The starting design is a 66-residue helical minibinder set against a DUF2116 family Zn-ribbon domain-containing protein from an unclassified Sediminibacterium. Every structure and binding effect described here is a computational prediction, not a measurement.

Target sequence: MQENLKQCLHCTKKITGRTDKKFCSNHCRSSYHNILYGDRSNYMRRVNGLLMRNRKILSDLFELNRSGATIPLSELYLKGFSTSHFTHQQKKSGSLLLTYCYDYGYHFIGKDTVKIVQQFNSE

Starting design: SKEETLRRIRELREAARREAGKSREAARRLLRRFMEAQRFVGGDAELSQEFLRAFGVFQDEARPFQ

The binder presents its second and third helices. Helix 2 runs past the target's Phe120, Asp103, Tyr102 and Met52. Helix 3 lies along the target helix bearing Ser41, Met44, Arg45 and Asn48, then reaches Tyr102 and the strand residues Thr87 and His88. All substitutions are in the binder, and each trial is compared with the baseline, the best design so far.

Problem: What does A45V, in helix 3, do to predicted binding?

Solution: It reduces it. Binder Ala45 rests against target Ser41 and Arg45, and with valine the complex cannot be modelled reliably. A branched side chain may need more room than this spot offers.

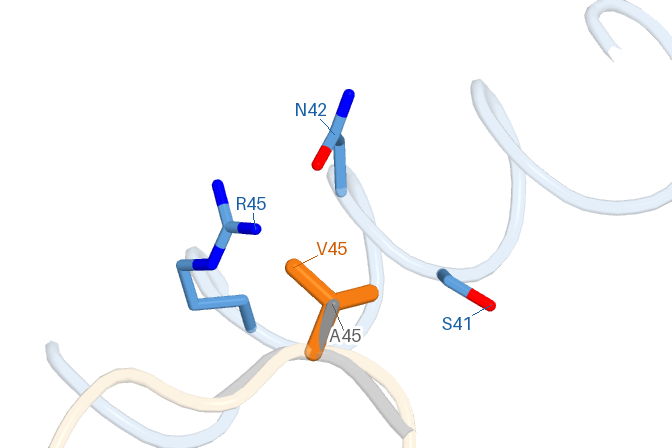
A45V overlaid on the earlier pose near target Ser41 and Arg45, with the old side chain gray, the new one orange and target residues blue. Throughout, dashed lines are the polar contacts of just the one model drawn; some don't hold up in repeat predictions, and the text doesn't count them.

Problem: How do R28F in helix 2 and Q49K in helix 3 fare together?

Solution: The pair ranks worse, and its placement is uncertain. Binder Arg28 lies against target Phe120 and hydrogen-bonds to its backbone, while binder Gln49 hydrogen-bonds to target Ser41 and touches Met44. Phenylalanine cannot donate such a bond, and lysine adds positive charge near target arginines, but either substitution could be responsible.

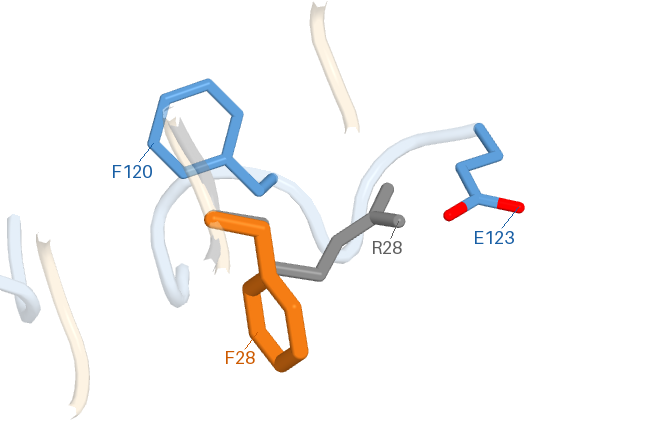
R28F overlaid on the earlier pose, beside target Phe120 and Glu123.

Problem: What about A45L?

Solution: Leucine is expected to hurt. It yields no dependable binding mode, and like valine it may crowd target Ser41 and Arg45.

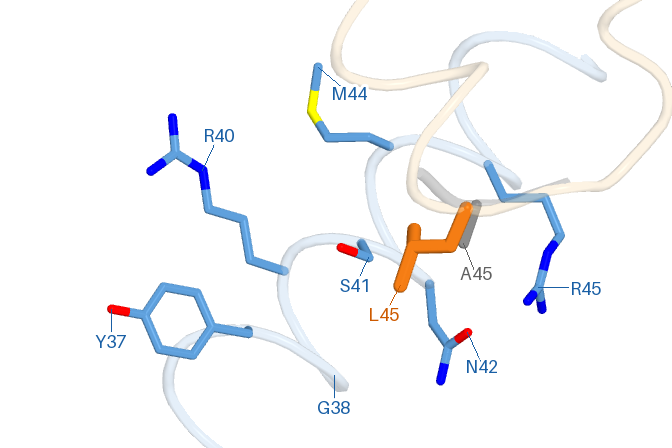
A45L overlaid on the earlier pose, near target Ser41, Asn42 and Arg45.

Problem: What follows from L31F, in helix 2?

Solution: The variant ranks worse. Binder Leu31 fits against target Asp103 and Phe120. An aromatic ring could in principle stack with Phe120, but the docking becomes uncertain, suggesting a poor match in shape.

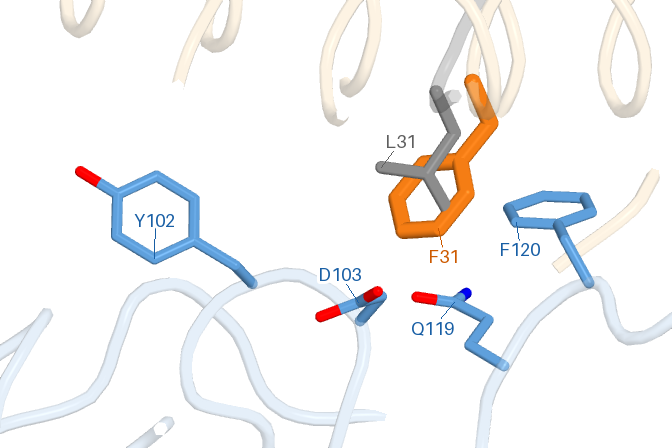
L31F with target Tyr102, Asp103, Gln119 and Phe120.

Problem: How does Q38M, in helix 2, compare?

Solution: Predicted binding is greatly improved. Binder Gln38 touches target Met52, whereas methionine also reaches Arg55 and Tyr102. A flexible nonpolar chain probably suits the sulfur-bearing side chain and aromatic ring here better than a polar amide does. Q38M joins the baseline.

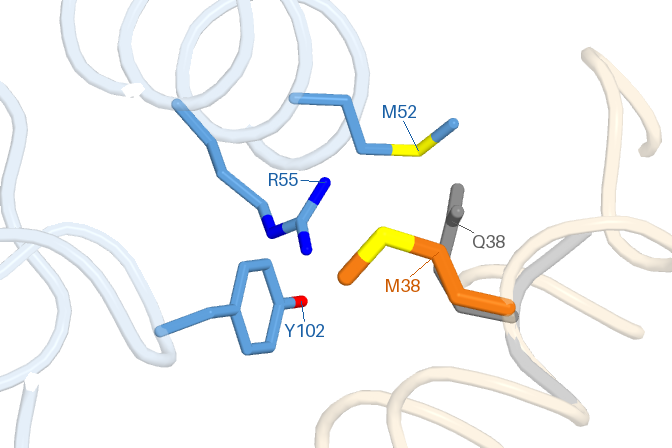
Q38M with target Met52, Arg55 and Tyr102.

Problem: What happens with F55M in helix 3 and Q66M at the C-terminus?

Solution: Together they rank far worse, leaving no trustworthy model of the complex. Binder Phe55 lies against target Thr87 and Tyr102, and binder Gln66 meets target Gln90 through packing and a backbone hydrogen bond. Methionine retains a backbone, so the missing ring is a plausible cause, though the trial cannot separate the two.

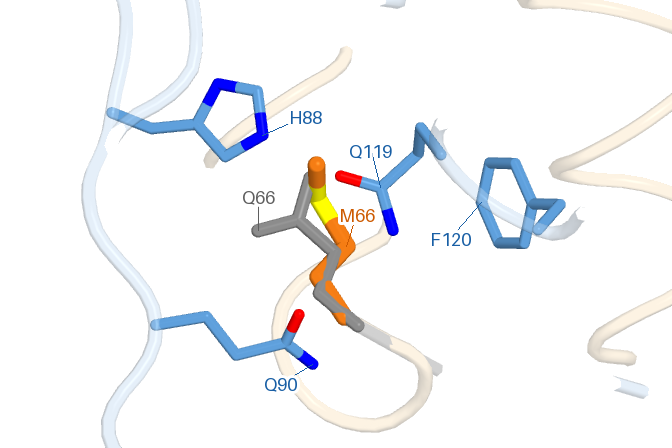
Q66M with target His88, Gln90, Gln119 and Phe120.

Problem: How does A45L behave with Met38 in the binder?

Solution: It is expected to hurt badly. Replacing the methyl group beside target Ser41 and Arg45 again leaves the docking unresolved, so the gain on helix 2 does not appear to compensate.

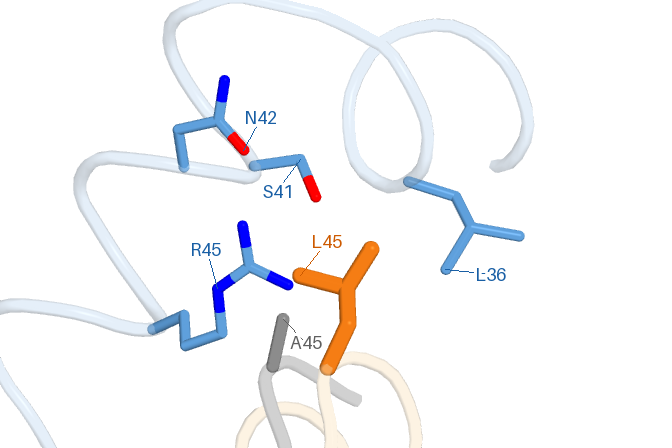
A45L with target Leu36, Ser41, Asn42 and Arg45.

Problem: What is the effect of L52F, in helix 3?

Solution: Predicted binding is sharply reduced. Binder Leu52 nestles against target Met44 and Asn48, and the phenylalanine variant cannot be placed with confidence. The rigid ring may be too broad for the space.

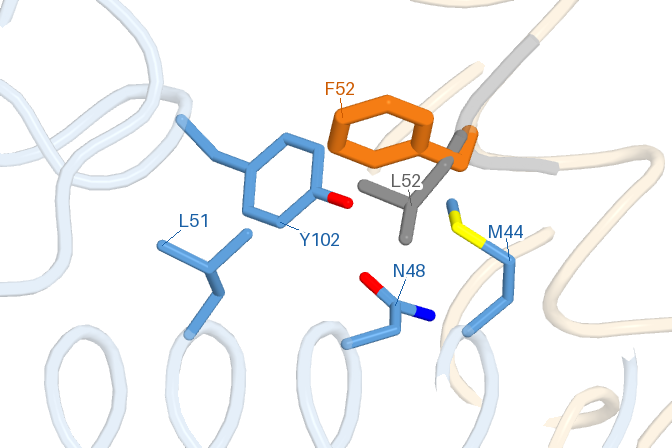
L52F with target Met44, Asn48, Leu51 and Tyr102.

Problem: Where do Q49I and F55T, both in helix 3, leave the design?

Solution: It ranks far worse, with an uncertain binding mode. Isoleucine cannot make binder Gln49's hydrogen bond to target Ser41, and threonine offers target Thr87 and Tyr102 much less surface than phenylalanine. Both also branch close to the backbone, which helices tend to dislike. Their separate effects are unknown.

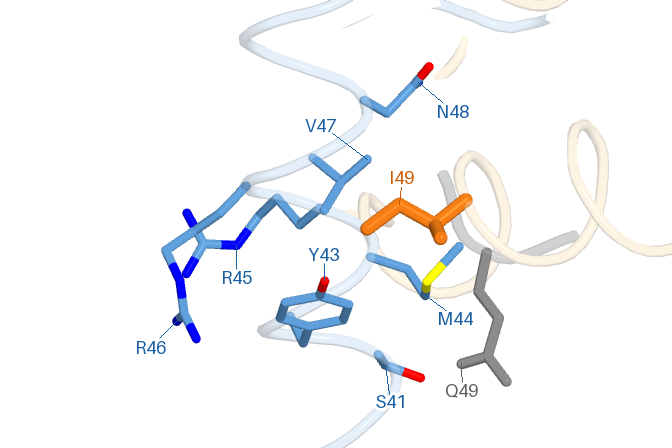
Q49I overlaid on the earlier pose, near target Ser41, Met44 and Arg45.

Problem: And A45Y?

Solution: Tyrosine is expected to hurt a great deal, and no reliable complex emerges. Valine, leucine and tyrosine differ in shape but all exceed alanine in size, which points to limited room beside target Ser41 and Arg45.

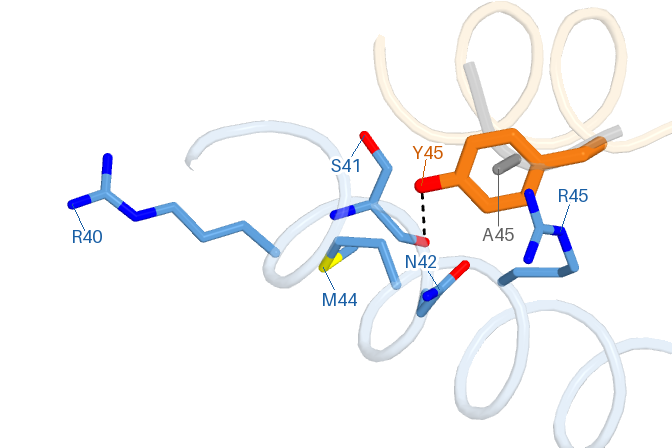
A45Y with target Ser41, Asn42 and Arg45.

Problem: What comes of pairing M38A in helix 2 with S48T in helix 3?

Solution: Predicted binding is reduced. Binder Ala38 still touches target Met52 but no longer reaches Arg55 or Tyr102. Binder Thr48 keeps serine's contacts with target Arg45 and Asn48, while neighboring Gln49 loses touch with target Met44. The shorter side chain at 38 is a likely contributor, though threonine may share the cost.

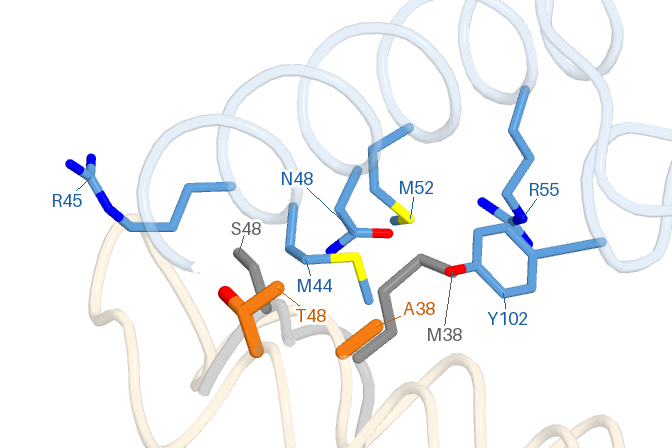
M38A and S48T with target Arg45, Asn48, Met52, Arg55 and Tyr102.

Problem: How does the design respond to F51H, in helix 3?

Solution: It ranks far worse. Binder Phe51 leans on target Tyr102, and with histidine the model settles on no convincing arrangement. A smaller, more polar ring probably serves this hydrophobic contact poorly.

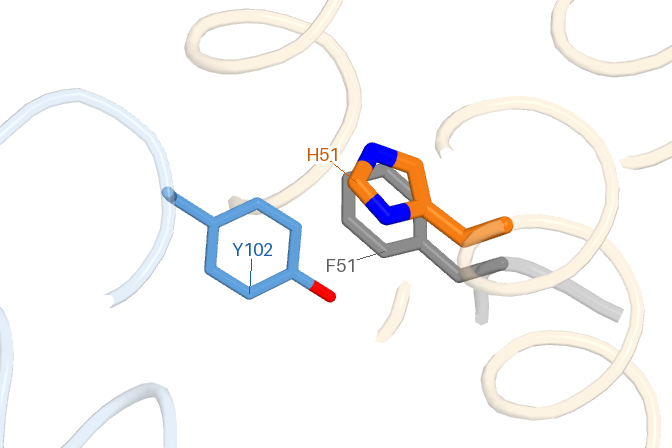
F51H with target Tyr102.

Problem: What does G43E do in the loop between helices 2 and 3?

Solution: It is expected to help. Binder Gly43 starts out with a backbone hydrogen bond to target Arg45, but in this baseline only grazes it, as does glutamate. The contacts therefore do not explain the gain, although a negative charge near that arginine may be favorable. G43E is carried forward.

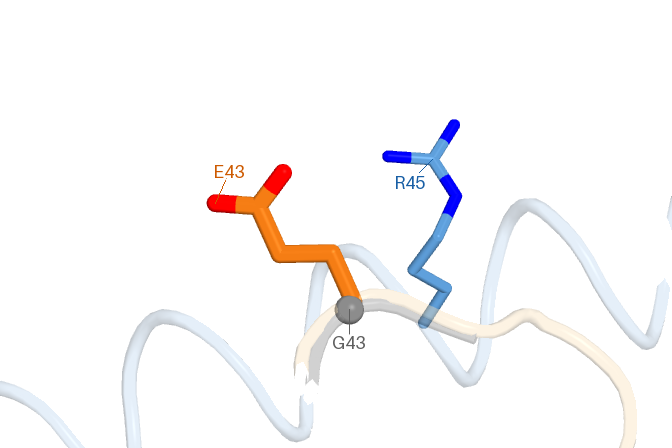
G43E with target Arg45.

Problem: What about M38L together with Q59A, in helix 3?

Solution: Predicted binding is improved, and both enter the baseline. Binder Leu38 keeps target Met52 and Tyr102 but gives up Arg55. Binder Ala59 still touches target His88, and the hydrogen bond Gln59 makes in the starting design is already absent before this trial. Both new residues favor helices, which might help, but the contacts show no clear cause and neither can take the credit alone.

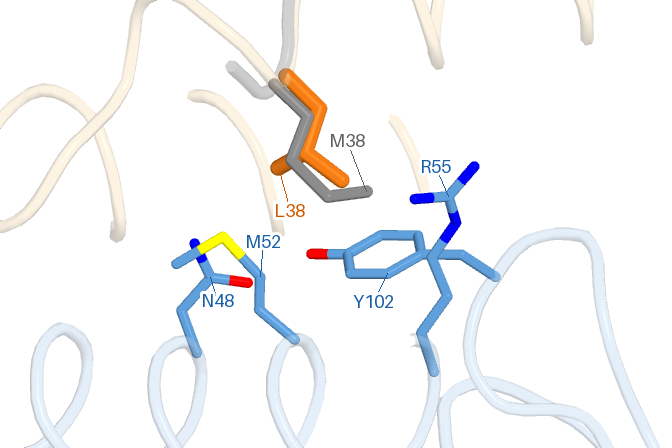
M38L with target Asn48, Met52, Arg55 and Tyr102.

Problem: What is the result of R28V?

Solution: Predicted binding is essentially unchanged, so the baseline keeps arginine. Binder Val28 stays against target Phe120 but loses the hydrogen bond to its backbone. Binder Arg24 picks up a bond to that backbone, which may offset the loss.

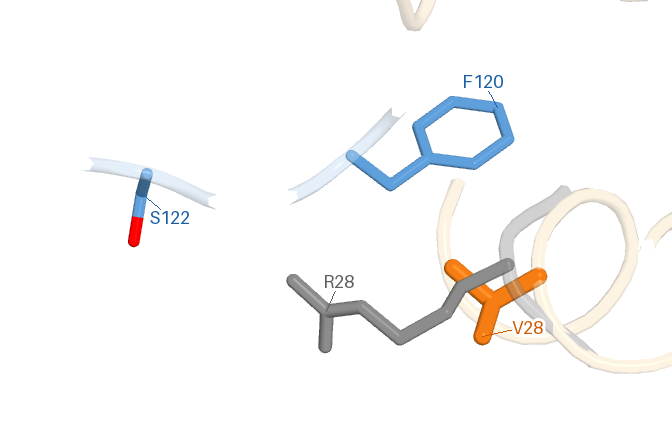
R28V with target Phe120 and Ser122.

Problem: How does L52I compare?

Solution: It ranks about the same and is not adopted. In this baseline, binder Leu52 touches target Tyr102 as well as Met44 and Asn48. Isoleucine loses Tyr102 but keeps the others, suggesting that an aliphatic side chain of this size is enough.

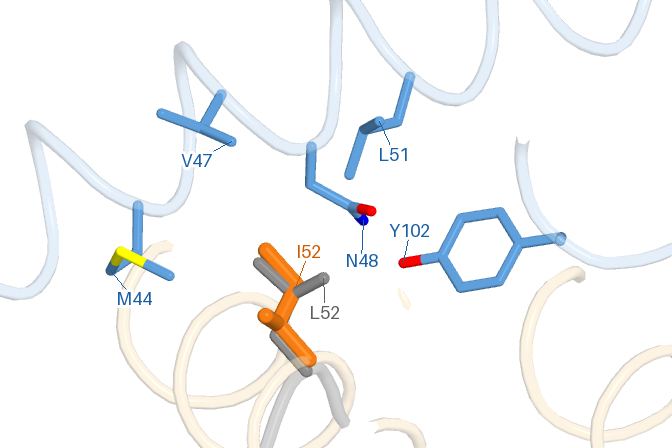
L52I with target Met44, Asn48 and Tyr102.

Problem: What does L52F do in the present baseline?

Solution: Predicted binding is greatly reduced. Binder Phe52 keeps target Met44 but trades Asn48 and Tyr102 for Leu51, and binder Gln66 gains a backbone hydrogen bond to target Gln90. Since isoleucine gives up Tyr102 at no apparent cost, the ring's bulk and the lost Asn48 contact are likelier explanations.

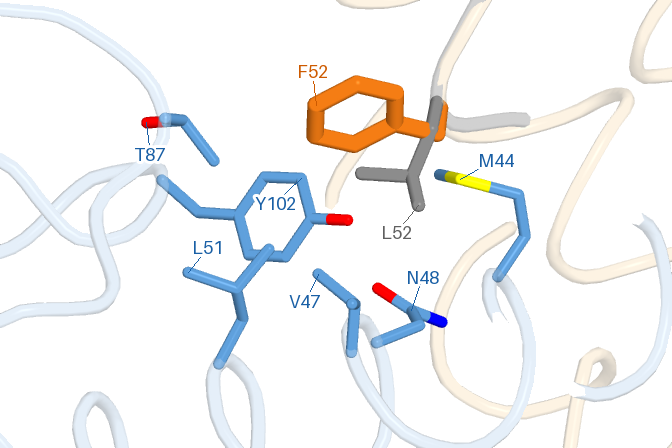
L52F with target Met44, Asn48, Leu51 and Tyr102.

The best design overall carries Q38L, G43E and Q59A. It ranks far better than the start, and its interface is modelled with confidence.

Final design: SKEETLRRIRELREAARREAGKSREAARRLLRRFMEALRFVGEDAELSQEFLRAFGVFADEARPFQ

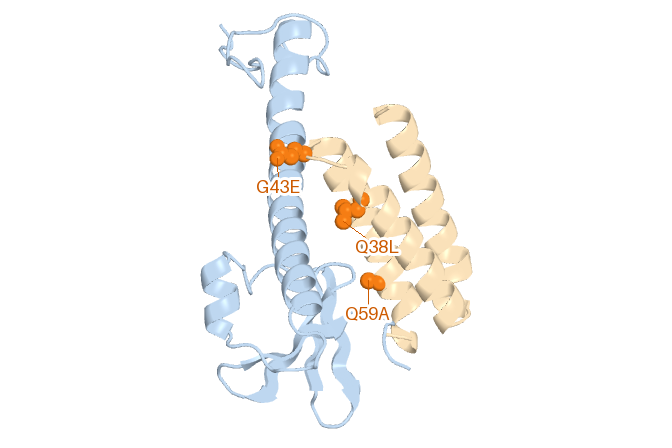
The final complex, with the target pale blue, the binder pale orange and side chains that differ from the start as orange spheres.

The predictions favor a binder that surrounds target Tyr102 with nonpolar side chains: Met35, Leu38, Phe51, Leu52 and Phe55. Position 38 does well with methionine or leucine, long enough to reach both target Met52 and Tyr102. Position 51 prefers phenylalanine to histidine, and 52 takes leucine or isoleucine. Binder Phe55 and the Gln49 hydrogen bond to target Ser41 look worth keeping, although both are changed only in paired trials.

Around target Phe120, the models favor leucine at binder position 31 and accept arginine or valine at 28. They also prefer glutamate to glycine at 43, and accept alanine at 59 alongside Leu38. Added bulk at tight spots is the main thing to avoid: keep alanine at 45, against target Ser41 and Arg45, and keep phenylalanine out of 31 and 52.